A tyrosine on one of the target's helices sits in the middle of the site, with an aspartate-bearing loop to one side and an exposed strand edge to the other. The target is an IraD/Gp25-like domain-containing protein from Acinetobacter, and the binder is a nanobody.

Target sequence: MMSCSTGQLLQDEIDSIQQSLTDILSTPLNLRIMRRNYGSRLADLIDQPVNDALIVQLYSAIYTPILRWENRISIEKIAVSNISSGGLMIDLEAVHLLSGQSLNLNIPLKMGAIA

Starting nanobody: DVQLVESGGGLVQAGGSLRVSCAASGRNPNFIYLGWFRQAPGKEREFVAAINLVLDIEYYADSVKGRFTISRDSAKNTVYLQMNSLKPEDTAVYYCAALNYLYLRGLPDPASWQYWGQGTQVTVSS

Predicted starting complex, target first:
């Protein structure tokens, strides 16, 4: 039997964090009746023409809801790429607070039509 | 590609003022931080001032607080460093620098900054 229970539990926690971040960032604000400020403006923003002001707004729309809703990590770095009306890629560097482990999370977000 | 070009350096007497500027050009630079570093002869490059455009926060090294002011002109893609009450210790090559990612725990180390200008010499005579 492979003894990976501690490692598997941490990986399950990391997967849970990744799913939580994806859910937070892909959920439009005001969808949840009991949590109206859950989610982000991200989908609304990526439909707009790309310019410097939009880039600043995109970063704000990412960090604010993560700080509010995902308390298991401390984010250190956010980078955004591949910005289009169809989606974007978010790369996060963070620290898992309970374990102290550094995390590198890649969060592809698809916005708009799905096949 | 992205270019940063500094200007406005020169000679100034102690107690005087000087304004250096940095013009950014290139396709979609998307900078999140714009800032200034300096390097005196025989010394390591050191942080001077920066602005975080997402958090709207200005940062200053303790040695320049109250004397230097960072600002920008978004219409011209230009950042400025107004340097007042200059001292001979401020003599250095001043470099403009930029990052296109958000760092939430203060400023990244100087080695982590992605884009650098060629520098402009500031000399403060006594």
């Amino acid at each position: 039997m492979m003894s990976c229970s501690t490692g598997q539990l941490l990986q399950d926690e990391i997967d849970s964090i990744q799913q939580s971040l994806t859910d937070i960032l892909s959920t439009p604000l005001n969808l949840r009746i009991m949590r109206r400020n859950y989610g982000s403006r991200l989908a609304d923003l990526i439909d707009q023409p790309v310019n410097d002001a939009l880039i600043v707004q995109l970063y704000s729309a990412i960090y604010t809801p993560i700080l509010r809703w995902e308390n298991r990590i401390s984010i250190e770095k956010i980078a955004v790429s591949n910005i289009s009306s169809g989606g974007l890629m978010i790369d996060l560097e963070a620290v898992h607070l309970l374990s102290g482990q550094s995390l590198n999370l890649n969060i592809p977000l698809k916005m708009g039509a799905i096949a | 590609d992205v270019q940063l070009v500094e200007s406005g350096g020169g000679l100034v007497q102690a107690g005087g003022s000087l304004r250096v500027s940095c013009a950014a050009s290139g396709r979609n630079p998307n900078f999140i931080y714009l800032g200034w570093f300096r390097q005196a002869p025989g010394k390591e490059r050191e942080f001077v001032a920066a602005i975080n455009l997402v958090l709207d926060i200005e940062y200053y090294a303790d040695s320049v607080k109250g004397r230097f002011t960072i600002s920008r002109d978004s219409a011209k893609n230009t950042v400025y460093l107004q340097m007042n009450s200059l001292k001979p210790e401020d003599t250095a090559v001043y470099y403009c620098a930029a990052l296109n990612y958000l760092y939430l725990r203060g400023l990244p180390d100087p080695a982590s900054w992605q884009y650098w200008g060629q520098g402009t010499q500031v000399t403060v005579s006594s």

Numbering runs sequentially along each chain, not by an antibody scheme. All structures and binding effects here are computed, not measured. Each design mutates the best nanobody so far, called the parent.

At the start, CDR3 pairs with the target's strand, backbone to backbone, through Leu102 and Leu104. The central tyrosine, target Tyr59, touches all three CDRs.

Val54 to Pro with Leu104 to Tyr reduces predicted binding. Val54 in CDR2 lies against target Val56, Tyr59 and Tyr63, while Leu104 packs on target Tyr63 and Ile75. The variant has no reliable pose, so either proline's rigidity or tyrosine's bulk could be responsible.

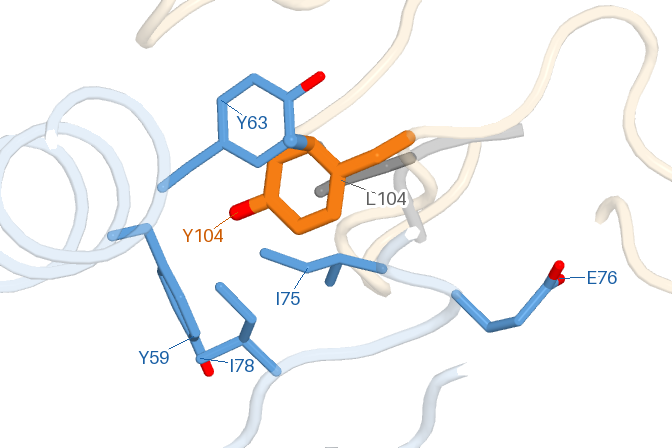
Leu104 to Tyr near target Tyr63, Ile75 and Glu76, with the old side chain gray, the new one orange and the target's residues blue. Only one of the repeated predictions is pictured each time, with dashes for its possible hydrogen bonds; the text follows the consensus of the predictions, so the two can differ.

Leu53 to Arg with Gly106 to Arg is predicted to strengthen binding, and both carry forward. In CDR2, Leu53 only grazes target Val56, whereas Arg53 packs against it and forms a salt bridge with target Asp52. Arg106 in CDR3 finds no steady partner, though neighboring Arg105 gains a hydrogen bond to target Ser74. The new charge pair is a plausible cause, but the mutations are not separated.

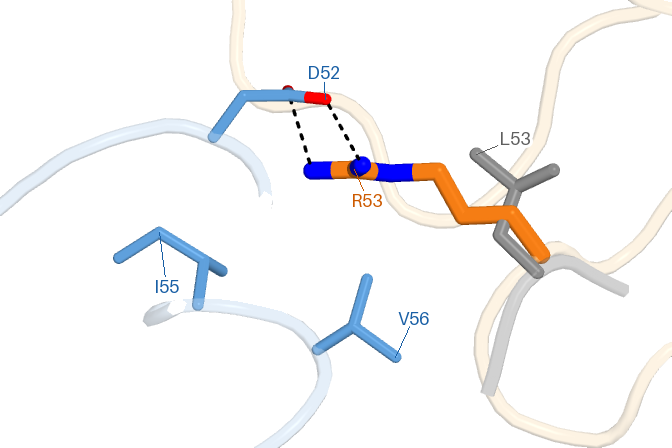
Leu53 to Arg beside target Asp52, Ile55 and Val56.

Arg53 to Trp makes a far poorer predicted binder, and the model cannot place it with confidence. Tryptophan has no charge to offer target Asp52, and its rigid ring may fit badly where arginine's flexible chain lies along target Val56.

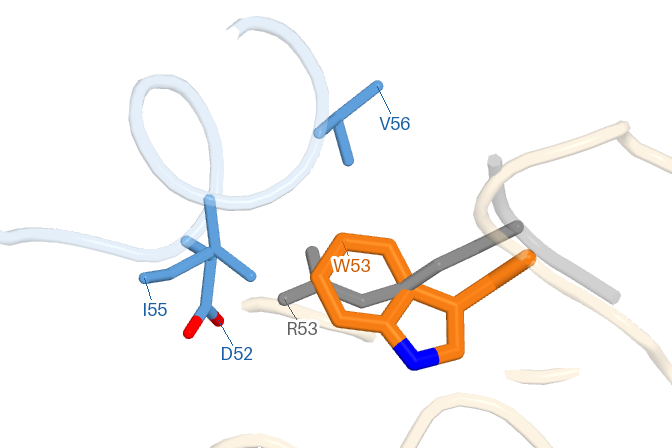
Arg53 to Trp beside target Asp52, Ile55 and Val56.

Asn100 to Leu is expected to reduce affinity. This CDR3 asparagine hardly reaches target Tyr59 in the parent, so contacts do not explain the loss. It may help shape the loop, but the variant's pose is too uncertain to tell.

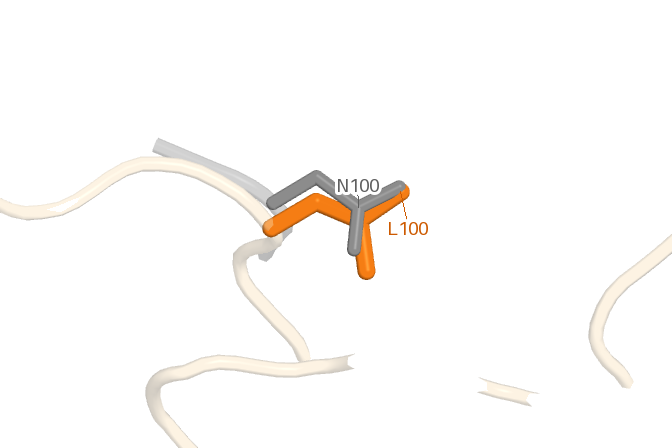
Asn100 to Leu, with no target residue close enough to draw.

With Asn30 to Tyr and Ile57 to Glu, predicted binding is improved, and this becomes the parent. Asn30 in CDR1 touches only target Ile55, while the tyrosine also spreads over Val50, Asn51 and Asp52 in the target's loop. Position 57 in CDR2 makes no lasting contact either way, so the broader packing is the likelier explanation.

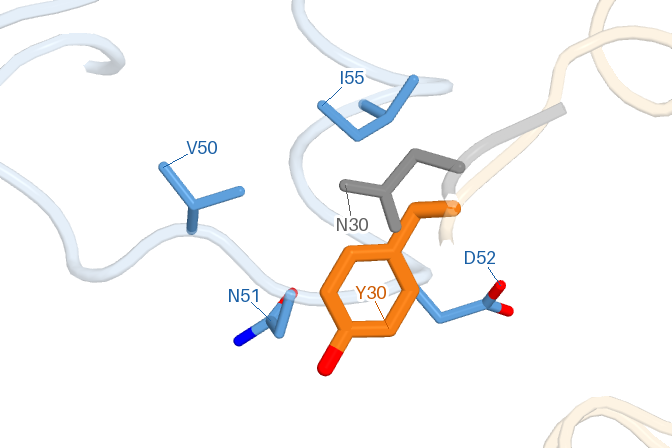
Asn30 to Tyr against target Val50, Asn51, Asp52 and Ile55.

Tyr30 to His with Tyr101 to Arg leaves predicted binding much weaker. Histidine gains hydrogen bonds to target Asp52 but lets go of Val50. In CDR3, Arg101 still packs on target Lys77 and Ala79, as the tyrosine does, but brings a positive charge close to that lysine. Lost packing and repulsion may both contribute.

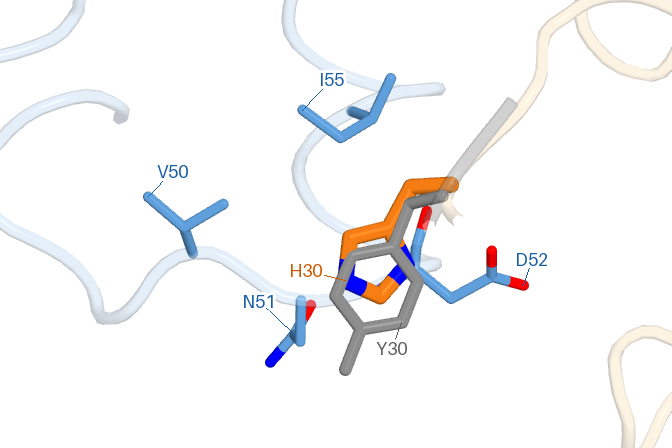
Tyr30 to His against target Val50, Asn51, Asp52 and Ile55.

Leu102 to Gln with Tyr103 to Lys is predicted to weaken binding greatly. Leu102 packs on target Tyr59 and Ile78, and Tyr103 rests on target Lys77. No trustworthy pose emerges, but a polar amide in a hydrophobic spot and a lysine beside a lysine both look unfavorable.

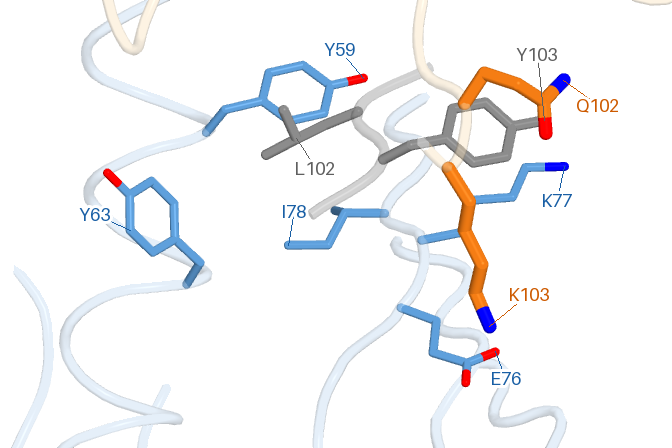
Leu102 to Gln and Tyr103 to Lys laid onto the parent's pose, near target Tyr59, Tyr63, Lys77 and Ile78.

Leu104 to Ile gives a better predicted binder and is kept. Isoleucine preserves the packing on target Tyr63 and Ile75 and the backbone hydrogen bond with Glu76, and now packs on Glu76 too. Its beta-branched shape favors strands, which may steady the pairing. Elsewhere, Tyr103 gains a hydrogen bond to target Lys77, Asn28 reaches target Val50, and Ile32 replaces Tyr30 against target Ile55.

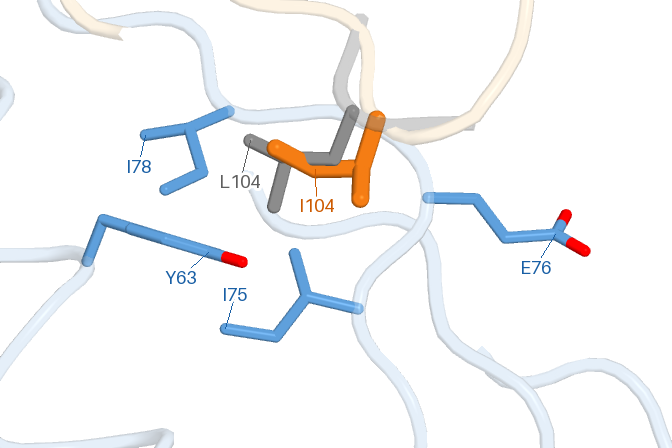
Leu104 to Ile among target Tyr63, Ile75, Glu76 and Ile78.

Tyr30 to Asn with Ile32 to Pro sharply reduces predicted binding. Asn30 hydrogen-bonds to the backbone of target Asp52 and touches Ala53, but leaves Val50 and Asn51. Pro32 in CDR1 holds target Tyr59 and loses Ile55. The salt bridge from Arg53 to target Asp52 also disappears, suggesting a disturbance that spreads beyond CDR1.

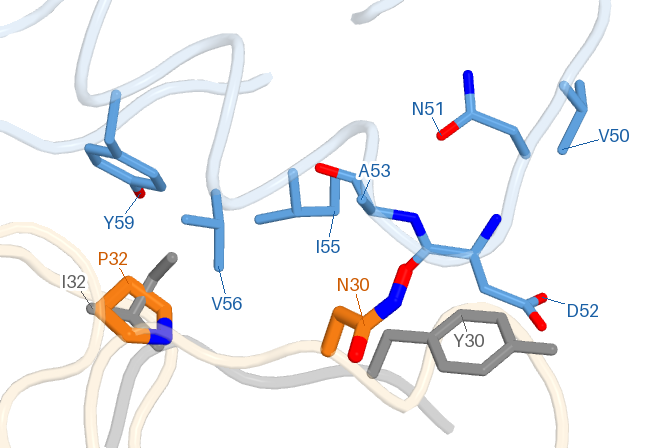
Tyr30 to Asn and Ile32 to Pro near target Val50, Asp52, Ile55 and Tyr59.

Val54 to Tyr is expected to reduce affinity substantially. The ring trades valine's contact with target Val56 for Tyr59, Ser60 and Tyr63. Meanwhile, Arg53 comes off target Val56, and the binder's Leu55 and Leu102 both lose target Tyr63. The larger side chain appears to displace its neighbors from the helix.

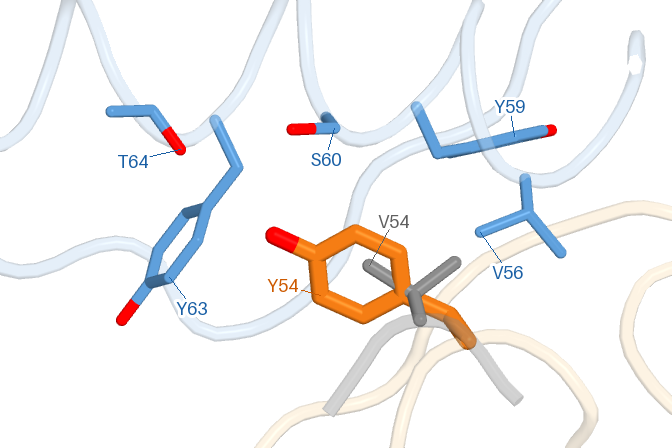
Val54 to Tyr beside target Val56, Tyr59, Ser60 and Tyr63.

Tyr30 to Asn on its own makes predicted binding far weaker. Asparagine again bonds to the backbone of target Asp52, while Val50 and Asn51 are uncovered and Arg53 loses its hold on Asp52. These losses therefore need no proline at position 32. The ring seems to support the surrounding contacts as well as making its own.

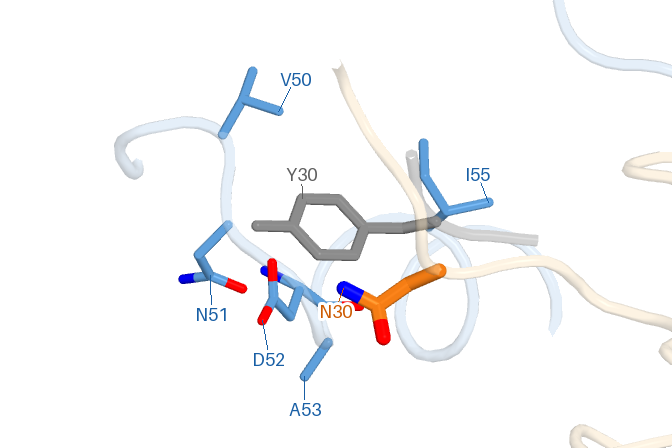
Tyr30 to Asn near target Val50, Asn51 and Asp52.

Leu102 to Gln with Ile104 to Phe yields a much poorer predicted binder, without a dependable pose. Both parent residues pair with the target's strand and pack on its Tyr63. Glutamine may be too polar here and phenylalanine too large, though neither is tested alone.

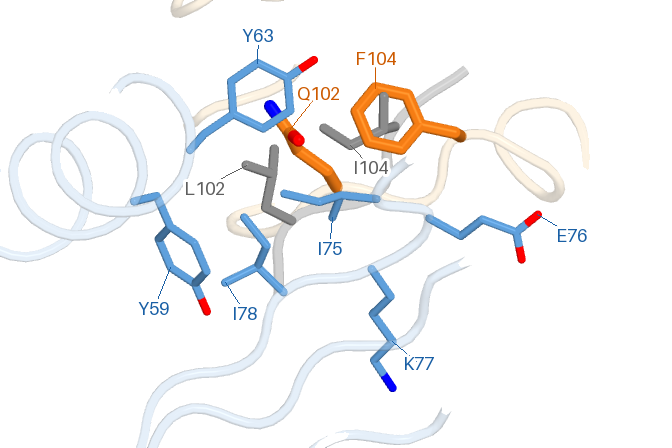
Leu102 to Gln and Ile104 to Phe near target Tyr59, Tyr63, Ile75 and Ile78.

For Tyr30 to Arg with Tyr103 to Val, predicted binding is greatly reduced. Arg30 packs on target Asp52 and Ile55 without forming a salt bridge, and it abandons Val50 and Asn51. Framework Arg72 loses its own salt bridge to target Asp52. Val103 only brushes target Glu76 and Lys77, so both flanks of the interface give up contacts.

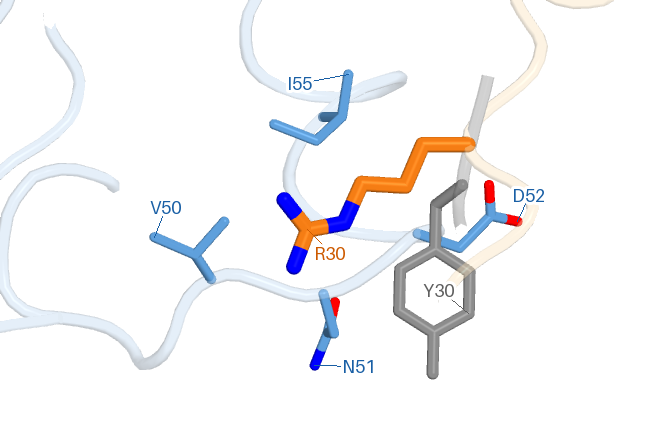
Tyr30 to Arg near target Val50, Asn51, Asp52 and Ile55.

Arg53 to Leu with Val54 to Leu is predicted to weaken binding severely, and the pose becomes uncertain. Leu53 cannot supply arginine's salt bridge or hydrogen bond to target Asp52, and Leu54 adds bulk where valine meets target Val56. Either could account for the result.

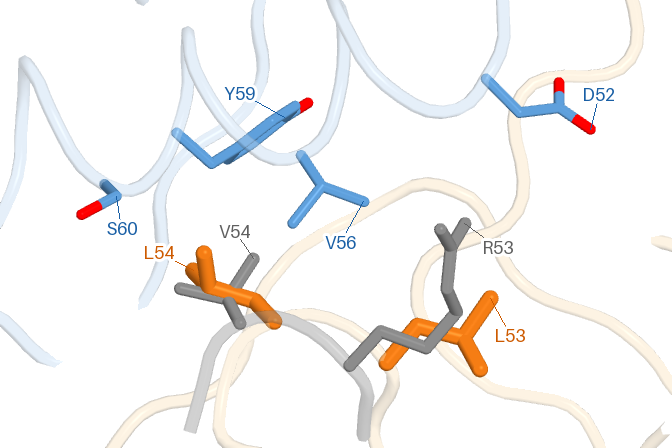
Arg53 to Leu and Val54 to Leu near target Asp52, Val56, Tyr59 and Ser60.

Arg106 to Val leaves predicted binding essentially unchanged, and the parent stays. In this parent, Arg106 forms a salt bridge with target Glu93, while valine has no steady contact. That bridge seems to be worth little, perhaps because water competes for exposed charges.

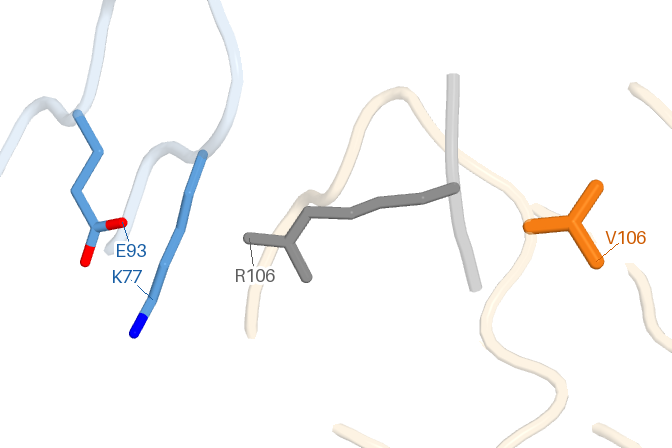
Arg106 to Val near target Lys77 and Glu93.

Tyr103 to Arg weakens predicted binding. Tyrosine both packs on target Lys77 and hydrogen-bonds to it, whereas arginine does neither and sets a like charge nearby. Together with the earlier lysine and valine variants, this suggests that the position suits a large, uncharged side chain.

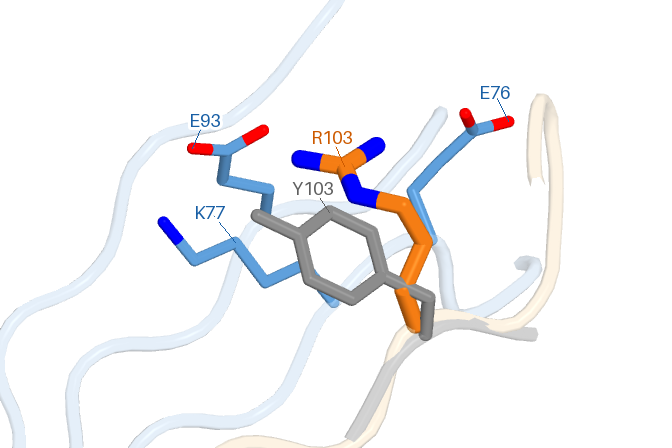
Tyr103 to Arg near target Glu76, Lys77 and Glu93.

Ile32 to Val is expected to enhance affinity and is kept. Valine, shorter by one carbon, stays on target Tyr59 and gives up Ile55. The contacts offer no clear reason for the gain.

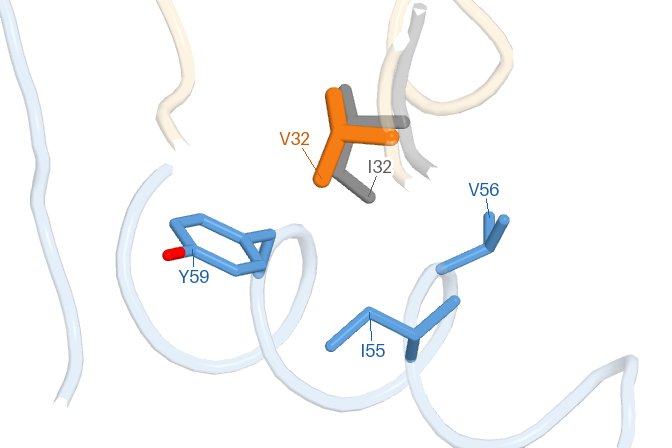
Ile32 to Val beside target Ile55, Val56 and Tyr59.

This last design is the best overall, a far better predicted binder than the start, with a confidently modelled interface. It carries Tyr30, Val32, Arg53, Glu57, Ile104 and Arg106.

Final nanobody: DVQLVESGGGLVQAGGSLRVSCAASGRNPYFVYLGWFRQAPGKEREFVAAINRVLDEEYYADSVKGRFTISRDSAKNTVYLQMNSLKPEDTAVYYCAALNYLYIRRLPDPASWQYWGQGTQVTVSS

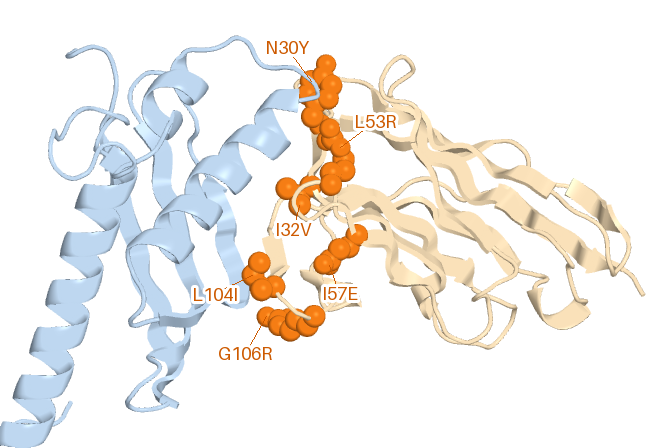
The final complex, with the target pale blue, the binder pale orange and side chains that differ from the start as orange spheres.

Against this target, the predictions favor a CDR3 that pairs with the strand at target Glu76 and Ile78, using aliphatic Leu102 and Ile104 to pack toward the helix. Uncharged tyrosines at binder positions 101 and 103 suit target Lys77, and Asn100 is best left in place. Along the helix, compact valines at binder positions 32 and 54 fit against target Tyr59 and Val56. At the target's loop, the predictions favor a broad ring at binder position 30 and an arginine at 53, which joins framework Arg72 in pairing with target Asp52. Arg106 appears dispensable.

The predictions disfavor positive charge beside target Lys77, extra bulk at binder position 54, and exchanging Tyr30's packing for a small hydrogen-bonding side chain. Glutamine at 102, aromatic rings at 104 and proline at 32 or 54 also look unpromising, though each appears only alongside another mutation.